# Side-chain recognition between a minibinder and an archaeal K Homology protein

The target was a K Homology domain-containing protein from Archaea, possibly a single domain of it.

Target sequence: MAVLNLQTIRYINLLDNTARVKTRKCFLYNNAIIFAVPQHMMMKAIGPNARNIRIIQEKLGKKIRIIREADGIEDAERFVKDITSPVSFKSLEIKEGMFILSSGGIQSKAALMGRNKRRLEELRQITKDTFAMDLKIF

Starting minibinder sequence: MLSEEAREYVKRKAALHYFKDPEKAIEFIARMLAHPTGKTPLELYIEFHKAVVGEPPEVISIRHLRIFRKALDESKREELQ

Predicted starting complex, target first:
Amino acid sequence: MAVLNLQTIRYINLLDNTARVKTRKCFLYNNAIIFAVPQHMMMKAIGPNARNIRIIQEKLGKKIRIIREADGIEDAERFVKDITSPVSFKSLEIKEGMFILSSGGIQSKAALMGRNKRRLEELRQITKDTFAMDLKIF
Amino acid sequence: MLSEEAREYVKRKAALHYFKDPEKAIEFIARMLAHPTGKTPLELYIEFHKAVVGEPPEVISIRHLRIFRKALDESKREELQ
């Protein structure tokens, strides 16, 4: 069960004030703030020529990304691919109630893990919050 | 009871993933449509695998889960038409 901290609430309110898009799905990944929104809100959140993204980035001094929210666990592979982009991976599977992310190679695995496993830990938290499932990378 | 078109769709999908017993796949889908349970797609897939293969899946492909969900949704749509 996800609990929103004050910083995340600040980010969510800034998106609402800038783009008039409400979401509670906001998380950090790879030094960016990611907002997950319904498909029909994507263009509104981004704005013409990415205007809304640029405004938010300027105010926060942080990189902003807008992605489409997950549409159930059967959508998890697409959702995770959007988060890790441009780093790709071979597959996402479920074993014993846990996501198994197969990197497909040593370089991809290292990129998905990140320095000091930071990207892995961020991804694990995102999948726990979104799907109530932990994740491992192979 | 599933329509003839829905039966053929389920048979094709079962043959792609569960070669041994497409009729069990049809029976399972028909039972789920007749007796909705409120279970999640993941829970239904595990039960489907048990019914058709005889054991729970060791590893679940998200791709196969998506195909199963599509087959179920399309069978529902055929039933309502």
């Amino acid at each position: 069960m996800a609990v929103l901290n004050l910083q995340t609430i600040r980010y969510i309110n800034l998106l609402d004030n800038t783009a008039r898009v409400k979401t509670r799905k906001c998380f950090l990944y790879n030094n960016a703030i990611i907002f997950a929104v319904p498909q029909h809100m994507m263009m509104k959140a981004i704005g013409p020529n990415a205007r809304n993204i640029r405004i938010i980035q300027e105010k926060l001094g942080k990189k902003i990304r807008i992605i489409r929210e997950a549409d159930g666990i059967e959508d998890a592979e697409r959702f995770v691919k959007d988060i890790t982009s441009p780093v790709s991976f071979k597959s996402l599977e479920i074993k014993e109630g846990m996501f198994i992310l197969s990197s497909g190679g040593i370089q991809s695995k290292a990129a998905l893990m990140g320095r000091n496993k930071r990207r892995l830990e961020e991804l694990r938290q995102i999948t726990k919050d979104t799907f109530a499932m932990d994740l491992k990378i192979f | 009871m599933l329509s003839e078109e829905a039966r053929e769709y389920v048979k094709r999908k079962a043959a792609l993933h569960y070669f041994k017993d497409p009729e069990k796949a049809i029976e399972f889908i028909a039972r789920m449509l007749a007796h909705p349970t409120g279970k999640t797609p993941l829970e239904l897939y595990i039960e489907f695998h048990k019914a058709v293969v005889g054991e729970p899946p060791e590893v679940i492909s998200i791709r196969h889960l998506r195909i199963f969900r599509k087959a179920l949704d399309e069978s529902k749509r055929e039933e309502l038409q």

All structures and binding effects described here were predicted by computation, and none was measured.

## The binder's loop and its flanking helices

In the first step, the double mutation I60Y/I62V was checked in silico and looked like a downgrade. In the starting binder, Ile60 lay in a loop and made a backbone-to-backbone hydrogen bond with target Ile94. Binder Ile62, in helix 4, rested against the target's helical Glu74 and Glu77 and its strand residues Leu92 and Ile94. The variant could not be placed reliably on the target, and this step alone could not assign the loss to either mutation. The starting design remained the parent sequence, the best so far and the basis for the next step.

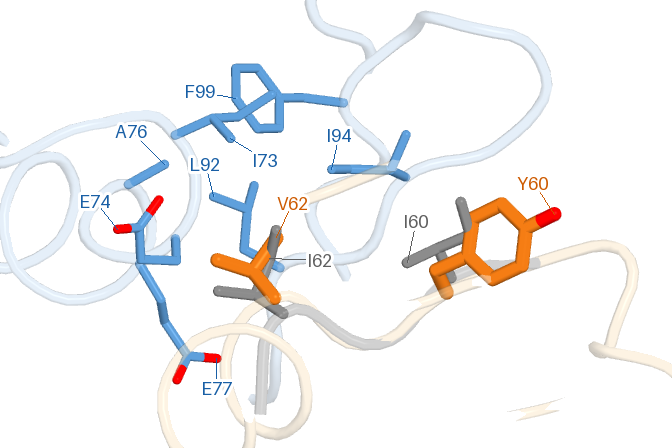
I60Y/I62V, with old side chains in gray, new ones in orange, and target residues, including Glu74, Glu77, Leu92 and Ile94, in blue. Throughout, dashed lines are the polar contacts of just the one model drawn; the discussion ignores those that don't recur across predictions.

Variant V59Y was predicted to lower affinity. Val59 of the binder loop had lain against target strand residues Glu93 and Lys95, whereas tyrosine left the bound arrangement uncertain. The aromatic ring may have been too bulky for that spot, and valine stayed.

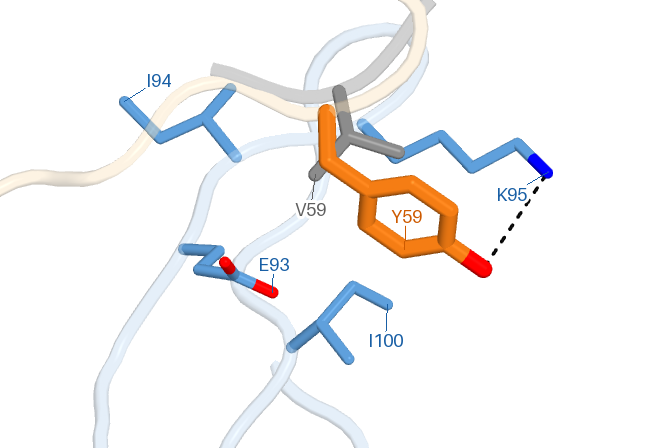
V59Y beside target Glu93, Ile94, Lys95 and Ile100.

The P41N variant was expected to bind about as well as the parent sequence. Pro41, in binder helix 3, only grazed target Glu74, while asparagine formed a hydrogen bond to it. Such a bond replaces others made with water, which may explain the lack of a net gain. The mutation was not kept.

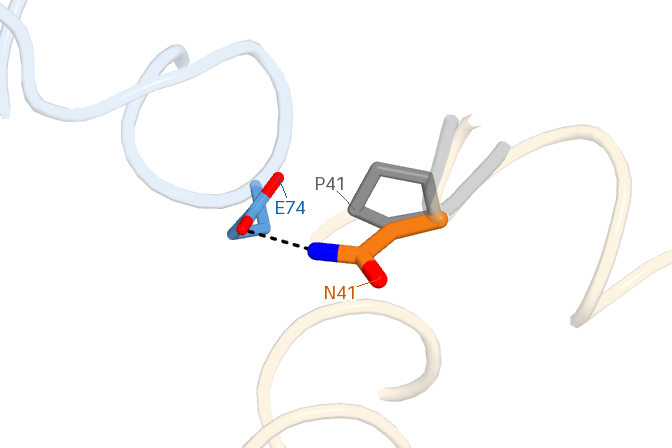
P41N beside target Glu74.

Introducing I62V alone improved predicted binding. Valine, one carbon smaller than isoleucine, preserved the contacts with target Glu74, Glu77, Leu92 and Ile94 and also reached Glu93 and Phe99. Its backbone gained a hydrogen bond to the backbone of target Leu92, suggesting that the smaller side chain let the binder settle closer to the strand. I62V entered the parent sequence, and its success pointed to I60Y as the likely liability in the first step.

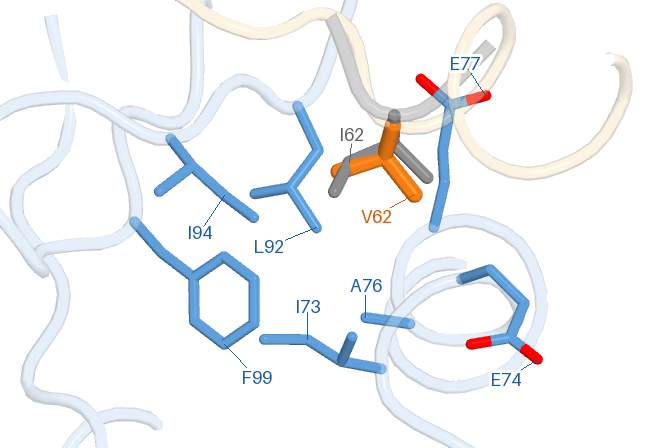
I62V among target residues including Glu74, Glu77, Leu92, Ile94 and Phe99.

## Helix 4 and the binder's framework

R66H/R69K, a pair of mutations in binder helix 4, looked like an upgrade in silico. Arg66 had formed a salt bridge with target Asp75, whereas histidine merely brushed target Glu74. Lys69 still leaned on Glu74 but lacked the salt bridge that Arg69 had made with it. These contacts did not explain the gain, and neither mutation could be credited separately. Both were carried forward.

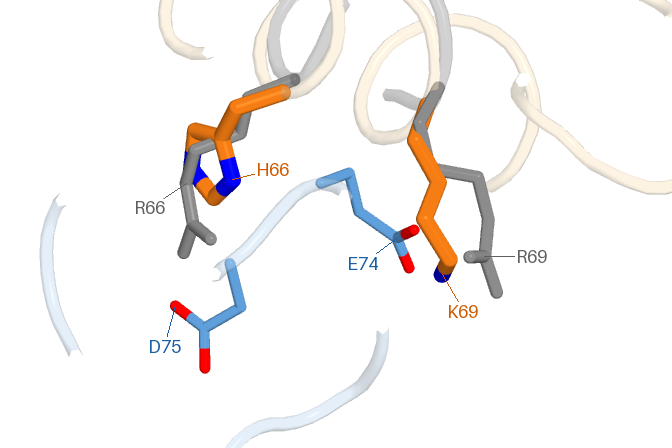
R66H/R69K beside target Glu74 and Asp75.

Variant Y9I was computed to enhance affinity. Neither tyrosine nor isoleucine at this position in binder helix 1 made lasting contact with the target. An effect on the binder's own fold was possible, but the interface offered no explanation. Y9I joined the parent sequence.

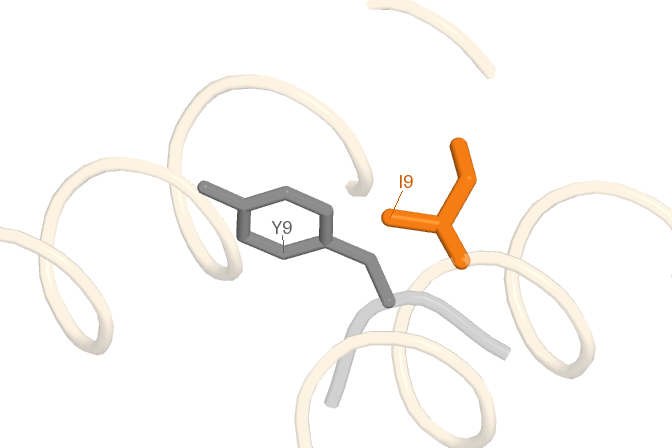
Y9I, with the old binder laid onto the new pose and no target residue near enough to draw.

The R63E variant was predicted to bind less well than the parent sequence. Arg63, in binder helix 4, had made only light contact with target Glu77. Glutamate put a negative charge close to that acidic side chain, so repulsion was the probable cause. Arginine was retained.

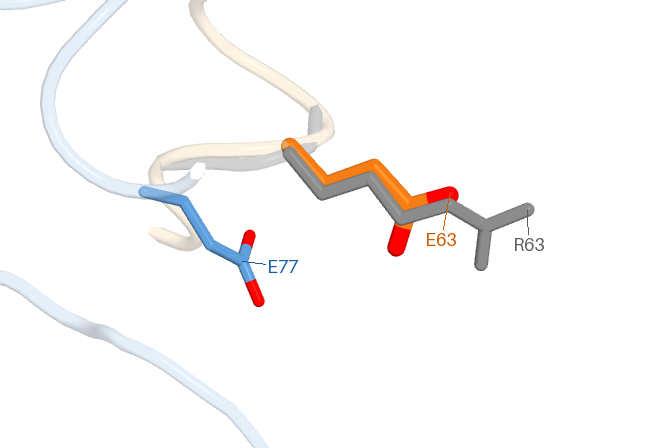
R63E beside target Glu77.

Introducing V62K brought a steep decline in modelled binding. Binder Val62 had nestled against target Glu77, Leu92, Glu93 and Ile94 while hydrogen bonding to the Leu92 backbone. With lysine, no dependable complex emerged. Despite the nearby glutamates, a long, charged side chain apparently did not suit this close-fitting, partly nonpolar site, and valine stayed.

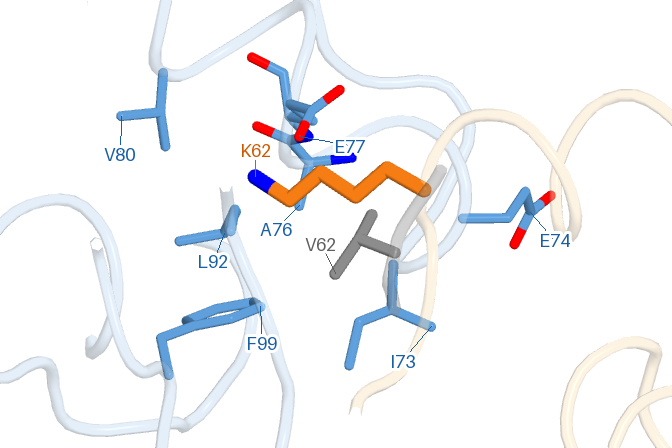
V62K laid onto the earlier design's pose, near target residues including Ala76, Glu77, Val80, Leu92 and Phe99.

F28A, in binder helix 2, looked like an improvement when checked computationally. It replaced an aromatic side chain with a methyl group, but neither residue engaged the target steadily, so the contacts left the gain unexplained. The mutation was kept.

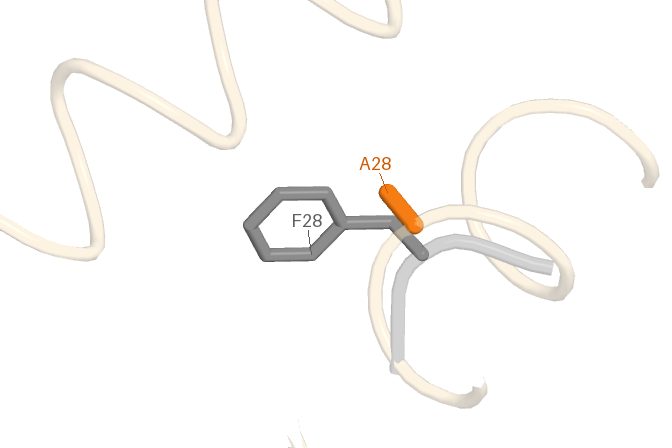
F28A, with no target residue near enough to draw.

Variant H17M was predicted to raise affinity. Position 17, in binder helix 1, had no persistent target contact before or after the mutation. Nonpolar methionine might have suited the binder's internal packing better than histidine, although this was conjecture. H17M became part of the parent sequence.

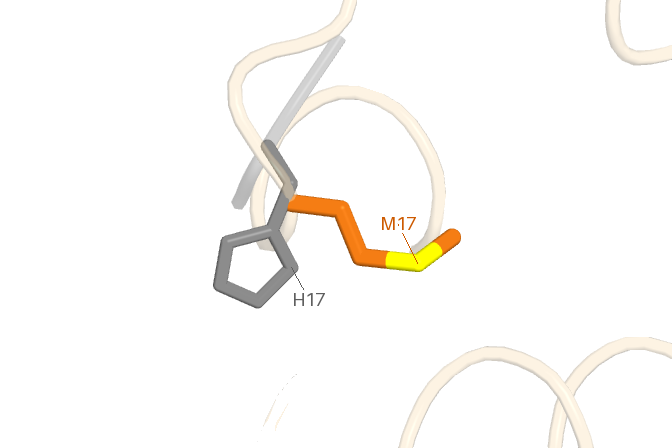
H17M, with no target residue within drawing range.

## The loop along the target strand

The E58D variant was expected to bind about as well as the parent sequence. Glutamate and aspartate at this binder loop position both made only glancing contact with target Ile94 and Lys95. Shortening a peripheral side chain while preserving its charge seemed to matter little, and Glu58 stayed.

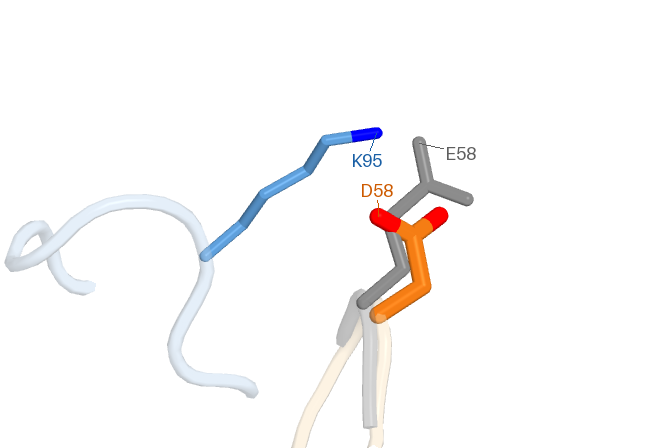
E58D beside target Lys95.

Introducing I60M weakened predicted binding. The binder's backbone hydrogen bond to target Ile94 survived, so the contacts did not account for the loss. Isoleucine branches at its beta carbon and favors an extended backbone, which may have helped hold the loop against the strand. Both methionine and the tyrosine tried earlier lacked that branch. Ile60 was retained.

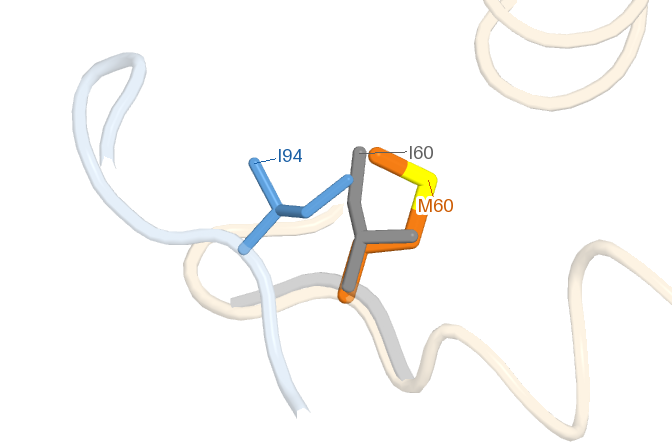
I60M beside target Ile94.

## Contacts with the target helix and the adjoining strands

Checked in silico, L42S/K69A looked like a severe downgrade. Leu42, in binder helix 3, had made a nonpolar contact with target Ile73, and Lys69, in helix 4, had lain against target Glu74. With both side chains shortened, the binder had no well-defined position on the target. The loss of either contact, or of both, could have been responsible, and the pair was discarded.

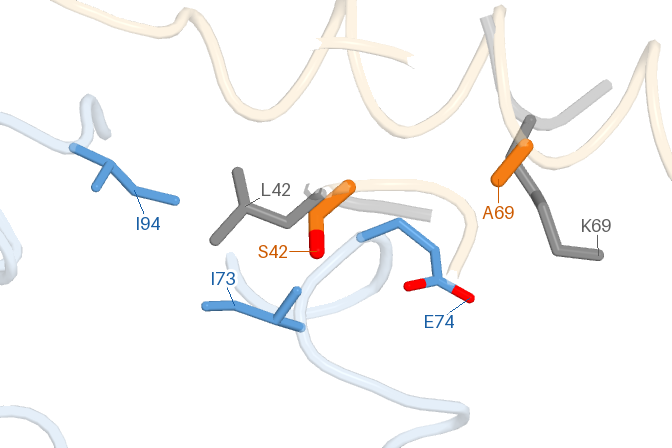
L42S/K69A with target Ile73, Glu74 and Ile94.

Variant V62Y was computed to lower affinity greatly. In the parent sequence, Val62 now fitted among target Ala76, Glu77, Leu92, Glu93, Ile94 and Phe99, with its backbone bond to Leu92 intact. Tyrosine gave no trustworthy bound structure, probably because its ring could not fit between helix and strand. It was not adopted.

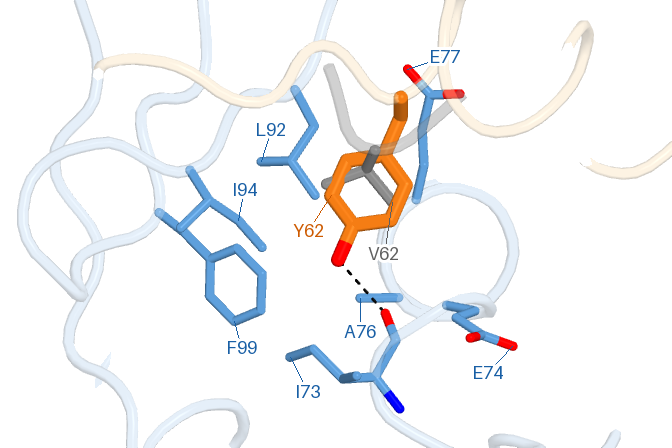
V62Y among target residues including Ala76, Glu77, Leu92, Ile94 and Phe99.

The V62H variant was predicted to bind far less well than the parent sequence. Valine's close packing and its backbone bond to target Leu92 gave way to an uncertain placement of the binder. Like lysine and tyrosine, histidine is larger and more polar than valine, and even nonpolar isoleucine had fared less well than valine. The series suggested a site selective for a small hydrophobic side chain, and Val62 remained.

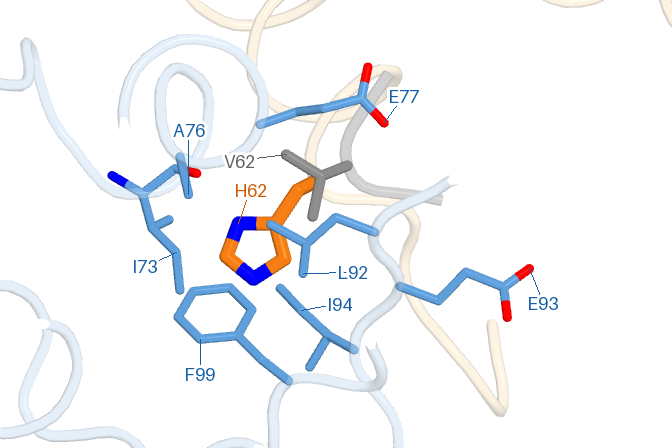
V62H laid onto the earlier design's pose, near target residues including Ala76, Glu77, Leu92, Ile94 and Phe99.

Introducing L65I caused a large drop in modelled binding. Leu65, in binder helix 4, had touched both Ile73 and Glu74 of the target, whereas isoleucine kept only the Glu74 contact. Moving the branch point toward the backbone apparently cost the reach needed for Ile73, and may also have suited the helix less well. Leucine was retained.

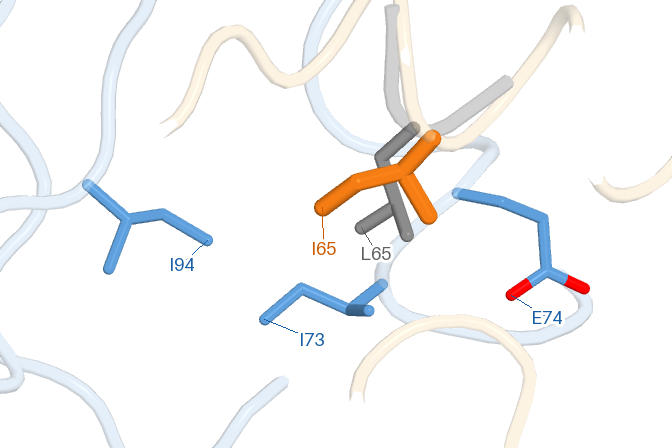
L65I with target Ile73, Glu74 and Ile94.

## The interface as a whole

The best design of the series carried Y9I/H17M/F28A/I62V/R66H/R69K. It was predicted to bind far better than the starting design, and its interface was modelled with confidence.

Final sequence: MLSEEAREIVKRKAALMYFKDPEKAIEAIARMLAHPTGKTPLELYIEFHKAVVGEPPEVISVRHLHIFKKALDESKREELQ

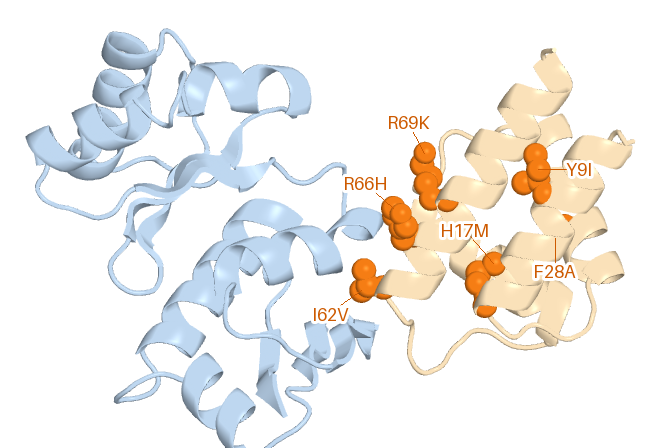
The final complex, with the target in pale blue, the binder in pale orange, and the side chains that differ from the start as orange spheres.

The predictions favored a binder that met the target's helix and strand with closely fitted aliphatic side chains. Central to this was valine at binder position 62, set between the two and hydrogen bonded to the backbone of target Leu92. Along the strand, they favored beta-branched residues, with binder Val59 against target Glu93 and Lys95, and binder Ile60 paired through its backbone with target Ile94. On the helix, they favored covering target Ile73 with binder Leu65 and probably Leu42, although the latter was only mutated together with Lys69.

At the acidic rim, the favored design rested Pro41 and Lys69 against target Glu74. Its Arg63 formed a salt bridge with target Glu77 despite the like charge of target Lys81 nearby. Polar contacts were otherwise a poor guide to predicted affinity, and the gains at binder positions 9, 17 and 28 came without steady target contact. The predictions argued against large or polar residues at binder position 62, tyrosine at 59, methionine and probably tyrosine at 60, glutamate at 63, isoleucine at 65, and shortening 42 and 69 together.